Nanobody variants against a Microbacteriaceae nucleotidyltransferase

The target, a nucleotidyltransferase from Microbacteriaceae or possibly one domain of it, has the sequence: MNTVTDRSATIWTDGTLPQRMYWRDRRWRVTDTPTALFGEPEYSHPLMTHSPLARIGWRFQATDENGESVVVDAVRVDNEWVIARTYQ

The starting binder, a nanobody (VHH), has the sequence: QVQLQESGGGLVQAGGSLRLSCTTSGRTYSIENLSWFRQAPGEEREFVGAIMYKGGITDYADSVKGRFTISRDNAKNTFYLQMNSLKTEDTAVYYCAANVISAGQLVFLEYYWGQGTQVTVSS

The site consists mostly of target strands, which carry aromatic residues such as Trp12 and Tyr22 and the positively charged Arg20, Arg27, Arg55 and Arg76. Target loops add Asp14, Gly15 and Asn79. The nanobody meets this surface with its three variable loops, CDR1 to CDR3, and part of its framework. Numbering is sequential along each chain and follows no antibody scheme.

All structures and binding outcomes here come from computational prediction, not measurement. Each design is made from, and compared with, the best one so far, called the baseline.

What happens when the binder's CDR3 takes the substitution Tyr111 to Leu? The predicted effect is strongly negative. Tyr111 hydrogen-bonds to the backbone of target Thr13 and rests against target Asp14 and Gly15, whereas the variant cannot be placed reliably on the target. Leucine has neither a ring nor a hydroxyl, which may explain the loss.

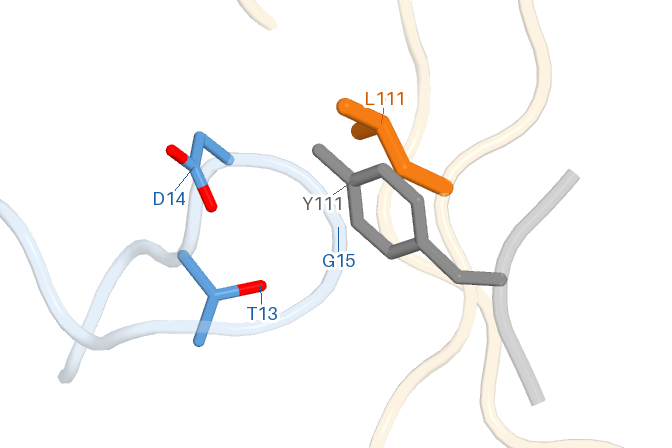
Binder Tyr111 to Leu is shown beside target Thr13, Asp14 and Gly15, with the old side chain gray, the new one orange and the target's residues blue. In every panel, a dashed line is a polar contact in that particular model; the description keeps to bonds found in a majority of the models.

How does the binder fare with Glu32 to Leu in CDR1 and Tyr111 to Pro in CDR3? It ranks far lower than the baseline, and its binding position is uncertain. Leucine cannot keep the salt bridge from Glu32 to target Arg76, and proline cannot supply tyrosine's side-chain hydrogen bond. Either loss, or both, could be responsible.

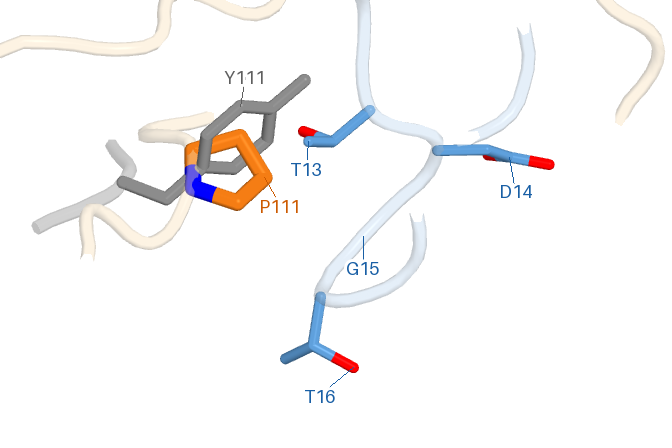
Binder Tyr111 to Pro appears with target Thr13, Asp14, Gly15 and Thr16.

What follows from Glu32 to Ser in CDR1 together with Thr58 to Asp in CDR2? The pair is expected to reduce affinity sharply, and no dependable complex emerges. Serine lacks the charge that pairs with target Arg76. Binder Thr58 bonds to target Arg27 through its backbone, which aspartate could in principle still do, but the two effects cannot be separated.

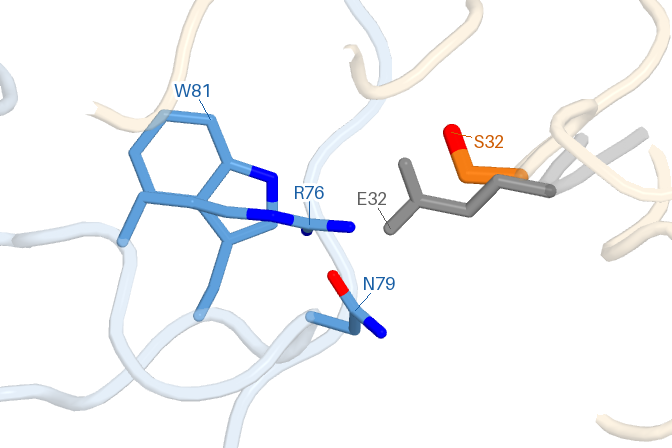
Binder Glu32 to Ser is laid onto the earlier design's pose, near target Arg76, Asn79 and Trp81.

How does Ile57 to Met in CDR2 compare with the baseline? This design is far inferior by the score. Binder Ile57 lies against target Tyr22, and with methionine the nanobody has no well-defined placement. Both residues are hydrophobic, so a compact, branched side chain may suit the ring better than a long, flexible one.

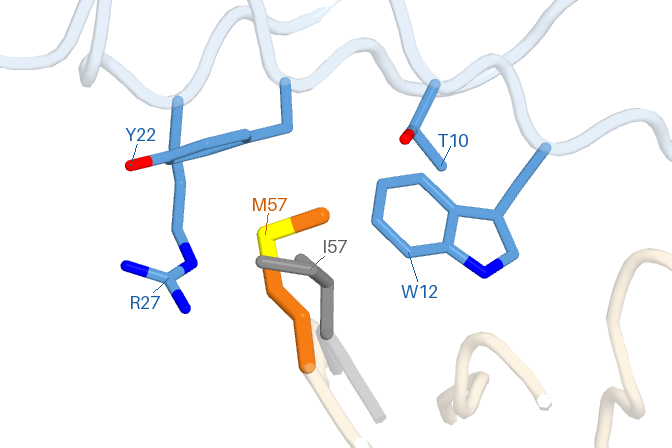
Target Thr10, Trp12, Tyr22 and Arg27 are drawn around binder Ile57 to Met.

What is the effect of Asn33 to Ser in CDR1 with Leu109 to Trp in CDR3? Together they are predicted to diminish binding greatly. In the baseline, binder Asn33 sits against target Trp12 and binder Leu109 only grazes target Arg55, while the variant's contacts are unresolved. Serine may be too small or tryptophan too bulky, though neither is tested alone.

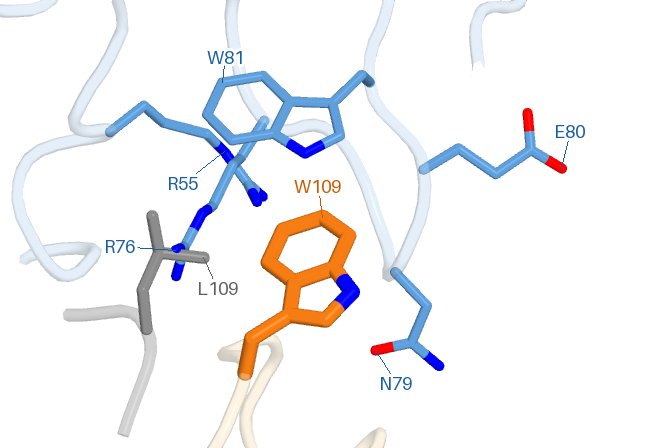
Binder Leu109 to Trp is shown with target Arg55, Arg76, Asn79, Glu80 and Trp81.

Where does Ser35 to Gly in CDR1 rank? It ranks much lower, with no trustworthy binding geometry. Binder Ser35 makes only faint contact with target Trp12 and Thr13, so contacts do not explain a loss this large. Glycine's flexibility might unsettle the nearby backbone.

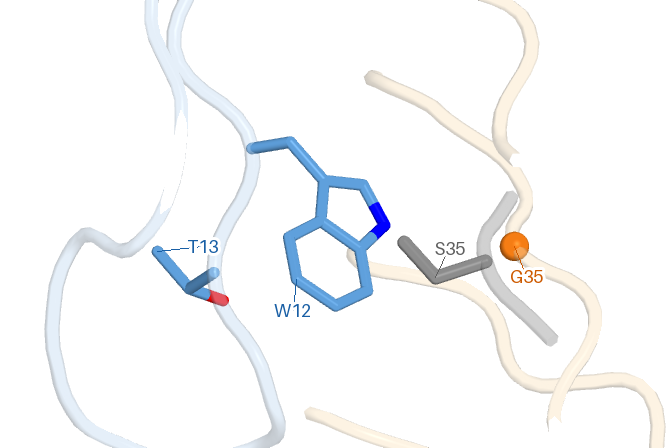
Binder Ser35 to Gly appears beside target Trp12 and Thr13.

What do Met52 to Asn in CDR2 and Ala103 to Gly in CDR3 do together? They are predicted to boost binding greatly, and both enter the new baseline. Binder Met52 rests on target Thr10, whereas asparagine only brushes target Thr10 and Trp12. Binder position 103 has no lasting target contact before or after. Elsewhere, binder Asn33 gains a hydrogen bond to target Trp12. A smaller residue at 52 may let its neighbors settle around that tryptophan, but neither substitution can take the credit alone.

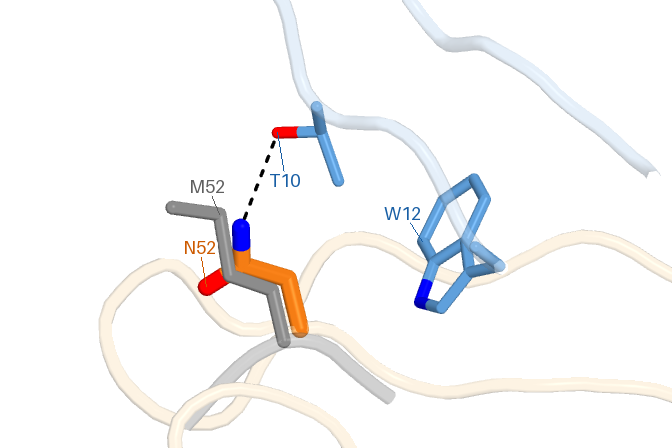
Binder Met52 to Asn is drawn with target Thr10 and Trp12.

How does this baseline respond to Glu32 to Tyr in CDR1? Affinity is expected to be much reduced, and the complex is no longer modelled with confidence. Glutamate forms a salt bridge with target Arg76, and tyrosine is both neutral and larger. Lost charge pairing is a likely cause, consistent with the earlier designs containing leucine or serine here.

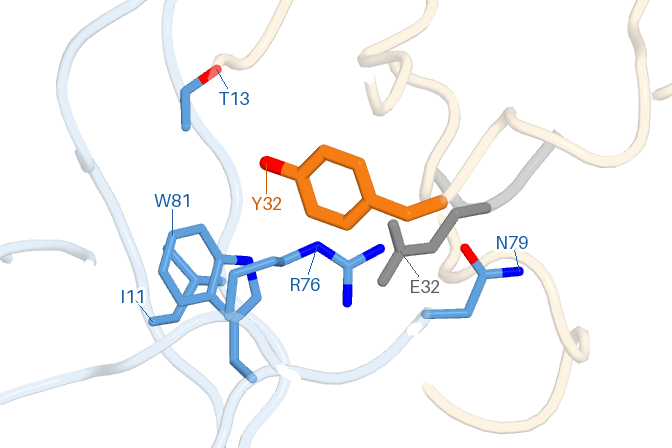
Binder Glu32 to Tyr is shown among target Ile11, Thr13, Arg76, Asn79 and Trp81.

What results from Glu32 to Leu in CDR1 with Leu106 to Phe in CDR3? The predicted effect is strongly negative, leaving the binding position in doubt. Binder Leu106 lies against target Arg76 and Asn79 in the starting design but has no persistent contact in this baseline. Suspicion therefore falls on the lost salt bridge to target Arg76, although phenylalanine may contribute.

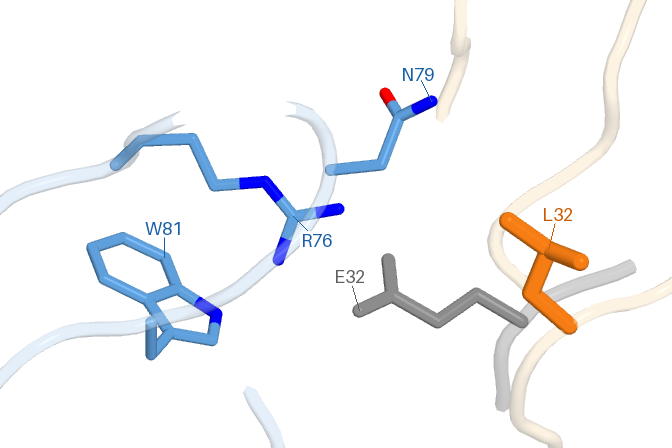
Binder Glu32 to Leu is overlaid on the earlier design's pose, with target Arg76, Asn79 and Trp81.

How does a design with Asp59 to Glu in CDR2 and Leu106 to Tyr in CDR3 compare? It is inferior by the score. Binder Asp59 touches target Trp12 and Arg27 and forms a salt bridge with target Arg20. The longer glutamate keeps those contacts and also bridges to target Arg27, while the new tyrosine meets target Pro41. These contacts do not account for the decline, and they show that added interactions need not improve a design.

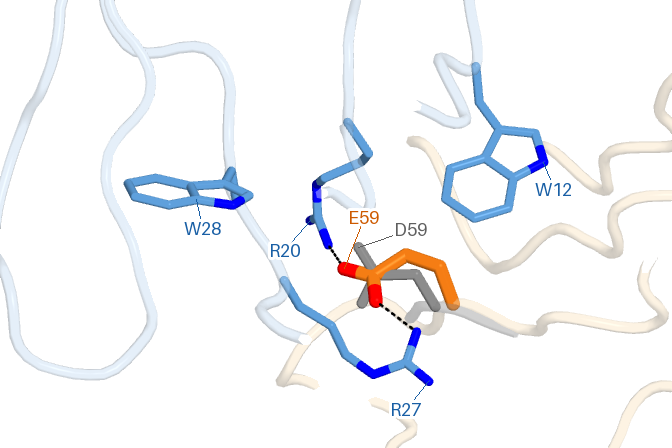
Binder Asp59 to Glu appears with target Trp12, Arg20, Arg27 and Trp28.

What does Ser35 to Pro do in CDR1? It is predicted to diminish binding severely. Serine's light touch on target Trp12 and Thr13 gives way to a complex with no reliable arrangement. Since flexible glycine and rigid proline both fare badly, serine may matter mainly for the binder's own local structure.

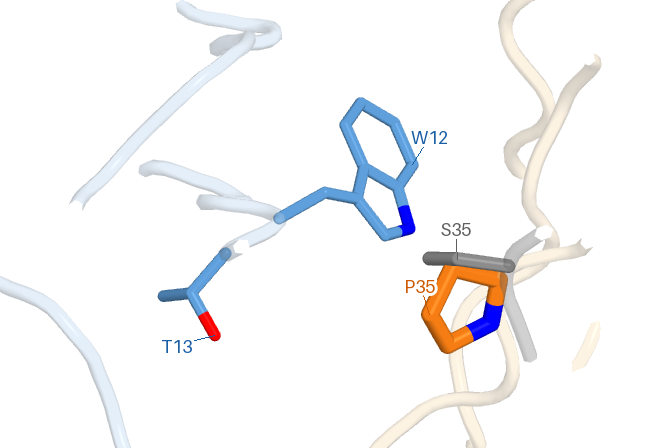
Target Trp12 and Thr13 are drawn next to binder Ser35 to Pro.

What happens when Tyr111 to Leu in CDR3 is made on the baseline carrying Asn52 and Gly103? The design ranks far lower. This time the contacts can be read: leucine still lies against target Asp14 and Gly15 but loses both the packing and the hydrogen bond at target Thr13. Binder Asn33 also trades its bond to target Trp12 for one to the backbone of target Ile11. Covering the target loop with a hydrophobic side chain appears insufficient.

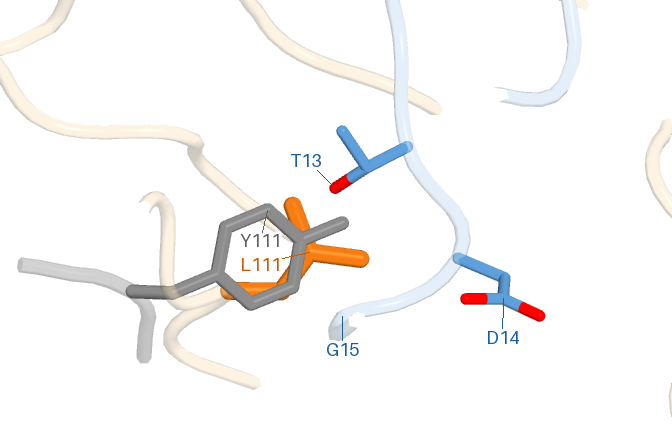
Binder Tyr111 to Leu is seen with target Thr13, Asp14 and Gly15.

How does Asn33 to Leu in CDR1 turn out? It is expected to reduce affinity greatly, and its placement on the target is unclear. Asparagine both rests against target Trp12 and hydrogen-bonds to it. Leucine is similar in size but has no polar group, suggesting that polarity matters here.

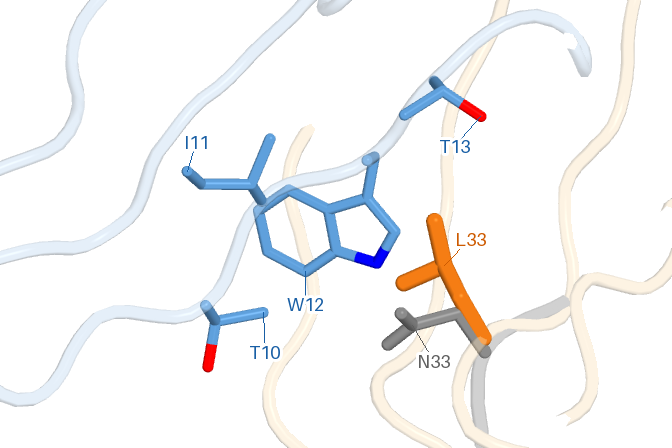
Binder Asn33 to Leu is placed on the earlier design's pose, beside target Thr10, Ile11, Trp12 and Thr13.

What is the outcome of Asn33 to Asp at the same binder position? The predicted effect is negative, though less so than with leucine. Aspartate stays against target Trp12 but loses the hydrogen bond. It keeps asparagine's shape while exchanging a hydrogen-bond donor for a negative charge, so the neutral amide seems the better match.

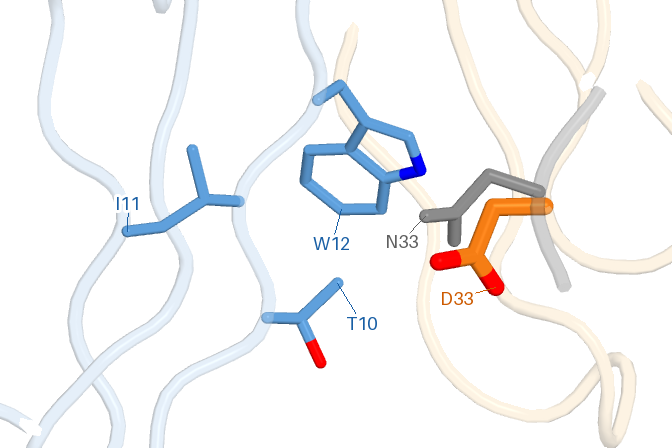
Binder Asn33 to Asp is shown with target Thr10, Ile11 and Trp12.

Where does a design with Ile57 to Val in CDR2 and Tyr111 to Gln in CDR3 stand? By the score it is far inferior. Valine retains isoleucine's contacts with target Trp12 and Tyr22. Glutamine still covers target Asp14 and Gly15, but bonds to the backbone of Asp14 in place of Thr13.

The nanobody also shifts. Binder Phe37 leaves target Asp14, binder Tyr60 loses its backbone bond to target Arg20, and binder Asn33 switches its bond from target Trp12 to the Ile11 backbone. New contacts from binder Ile101 to target Arg76 and from binder Gln105 to target Glu42 apparently do not compensate. The other variants at 111 make the missing tyrosine a plausible cause, without clearing valine.

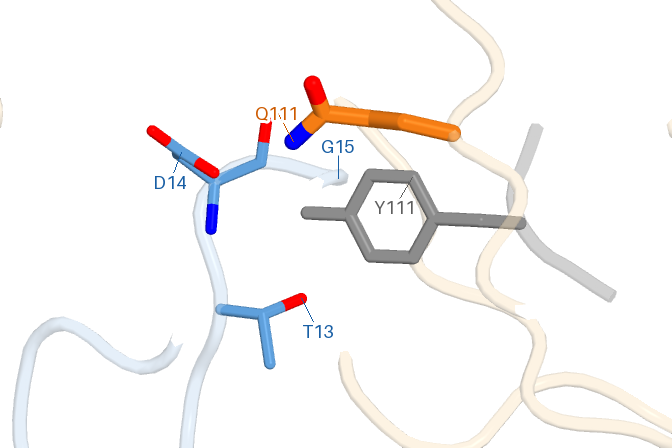
Binder Tyr111 to Gln appears alongside target Thr13, Asp14 and Gly15.

What comes of Gly104 to Ser and Phe108 to Asp, both in CDR3? The pair is expected to enhance affinity, and this design becomes the baseline. Neither original residue holds a stable target contact. Serine now just reaches target Asn79, aspartate has no consistent partner, and binder Asn33 loses its hydrogen bond to target Trp12, so the contacts leave the gain unexplained. Extra negative charge may suit this arginine-rich site, or serine may restrain the loop, but neither effect is isolated.

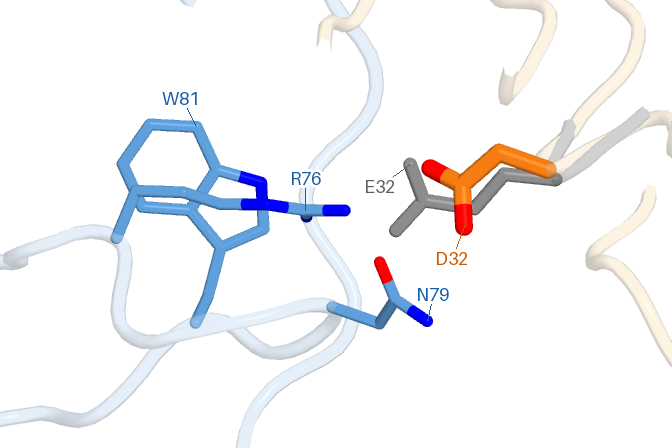
Binder Glu32 to Asp is drawn with target Arg76, Asn79 and Trp81.

The paired CDR3 substitutions just described follow a separate design in the order of testing, one made while the baseline still has Gly104 and Phe108. How does that design, Glu32 to Asp in CDR1, fare? It ranks lower and is not carried forward. Aspartate keeps the salt bridge to target Arg76, but binder Asn33 loses its hydrogen bond to target Trp12. Retaining the charge may explain why the decline is milder than with neutral residues, while the shorter side chain may pull CDR1 out of its preferred position. The baseline thus keeps Glu32 as it takes on Ser104 and Asp108.

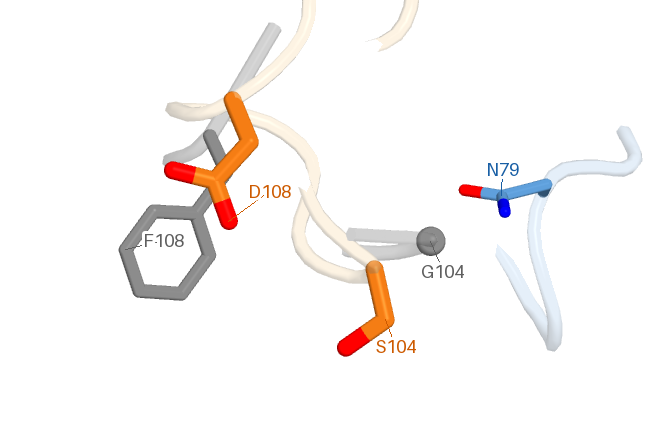
Binder Gly104 to Ser and Phe108 to Asp are shown with target Asn79.

How does Gly55 to Ala in CDR2 affect the baseline carrying Ser104 and Asp108? The predicted effect is positive, and the substitution is kept. Neither glycine nor alanine is in sustained contact with the target. Elsewhere, binder Asn33 regains its hydrogen bond to target Trp12 and binder Val107 settles against target Arg55 and Ile56, while binder Ile51 loses a backbone bond to target Trp12. The benefit is probably indirect, perhaps because alanine restricts the shape of CDR2.

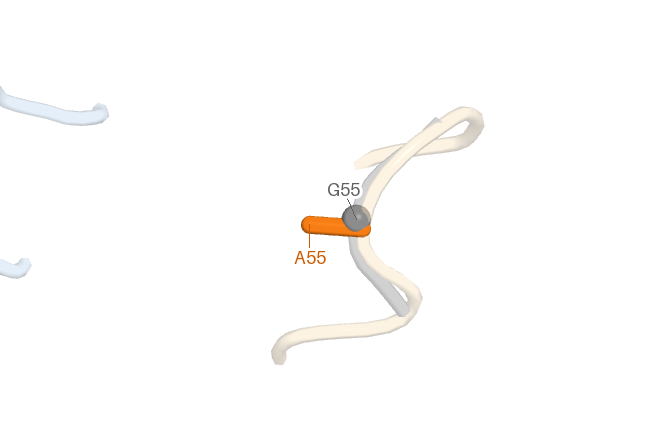
Binder Gly55 to Ala is shown with no target residue close enough to be drawn.

The best design overall combines Met52 to Asn, Gly55 to Ala, Ala103 to Gly, Gly104 to Ser and Phe108 to Asp. It ranks far higher than the start, and its confidently predicted interface includes a salt bridge from binder Asp108 to target Arg55.

Its sequence is: QVQLQESGGGLVQAGGSLRLSCTTSGRTYSIENLSWFRQAPGEEREFVGAINYKAGITDYADSVKGRFTISRDNAKNTFYLQMNSLKTEDTAVYYCAANVISGSQLVDLEYYWGQGTQVTVSS

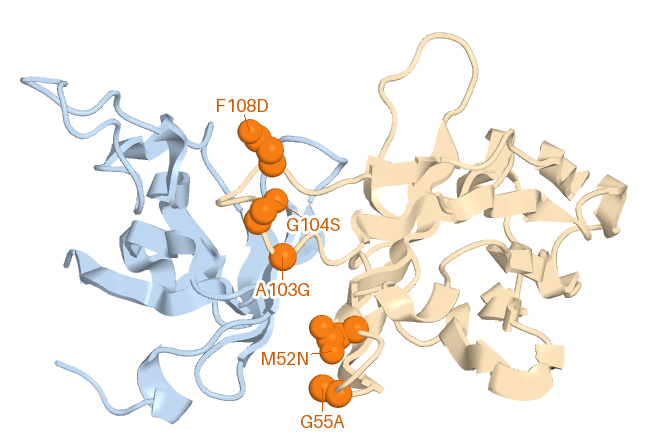
The whole final complex is shown with the target pale blue, the binder pale orange and the side chains that differ from the start as orange spheres.

Against this target, the predictions favor acidic binder residues facing the arginines: Glu32 at target Arg76, Asp59 at target Arg20 and Asp108 at target Arg55. They also favor a neutral amide at binder position 33 against target Trp12, isoleucine at 57 against target Tyr22, and tyrosine at 111 to bond to target Thr13 and cover the adjoining loop. Binder Phe37, Phe47, Ala50, Ile101 and Val107 supply hydrophobic packing, though none is varied, and binder Thr58 and Tyr60 add backbone hydrogen bonds. Around these contacts, the preferred binder has Ala55, Asn52 together with Gly103, and Ser104 together with Asp108.

In the binder, the predictions disfavor neutralizing or shortening Glu32, replacing the amide of Asn33, putting glycine or proline at 35 or methionine at 57, and giving up the tyrosine at 111.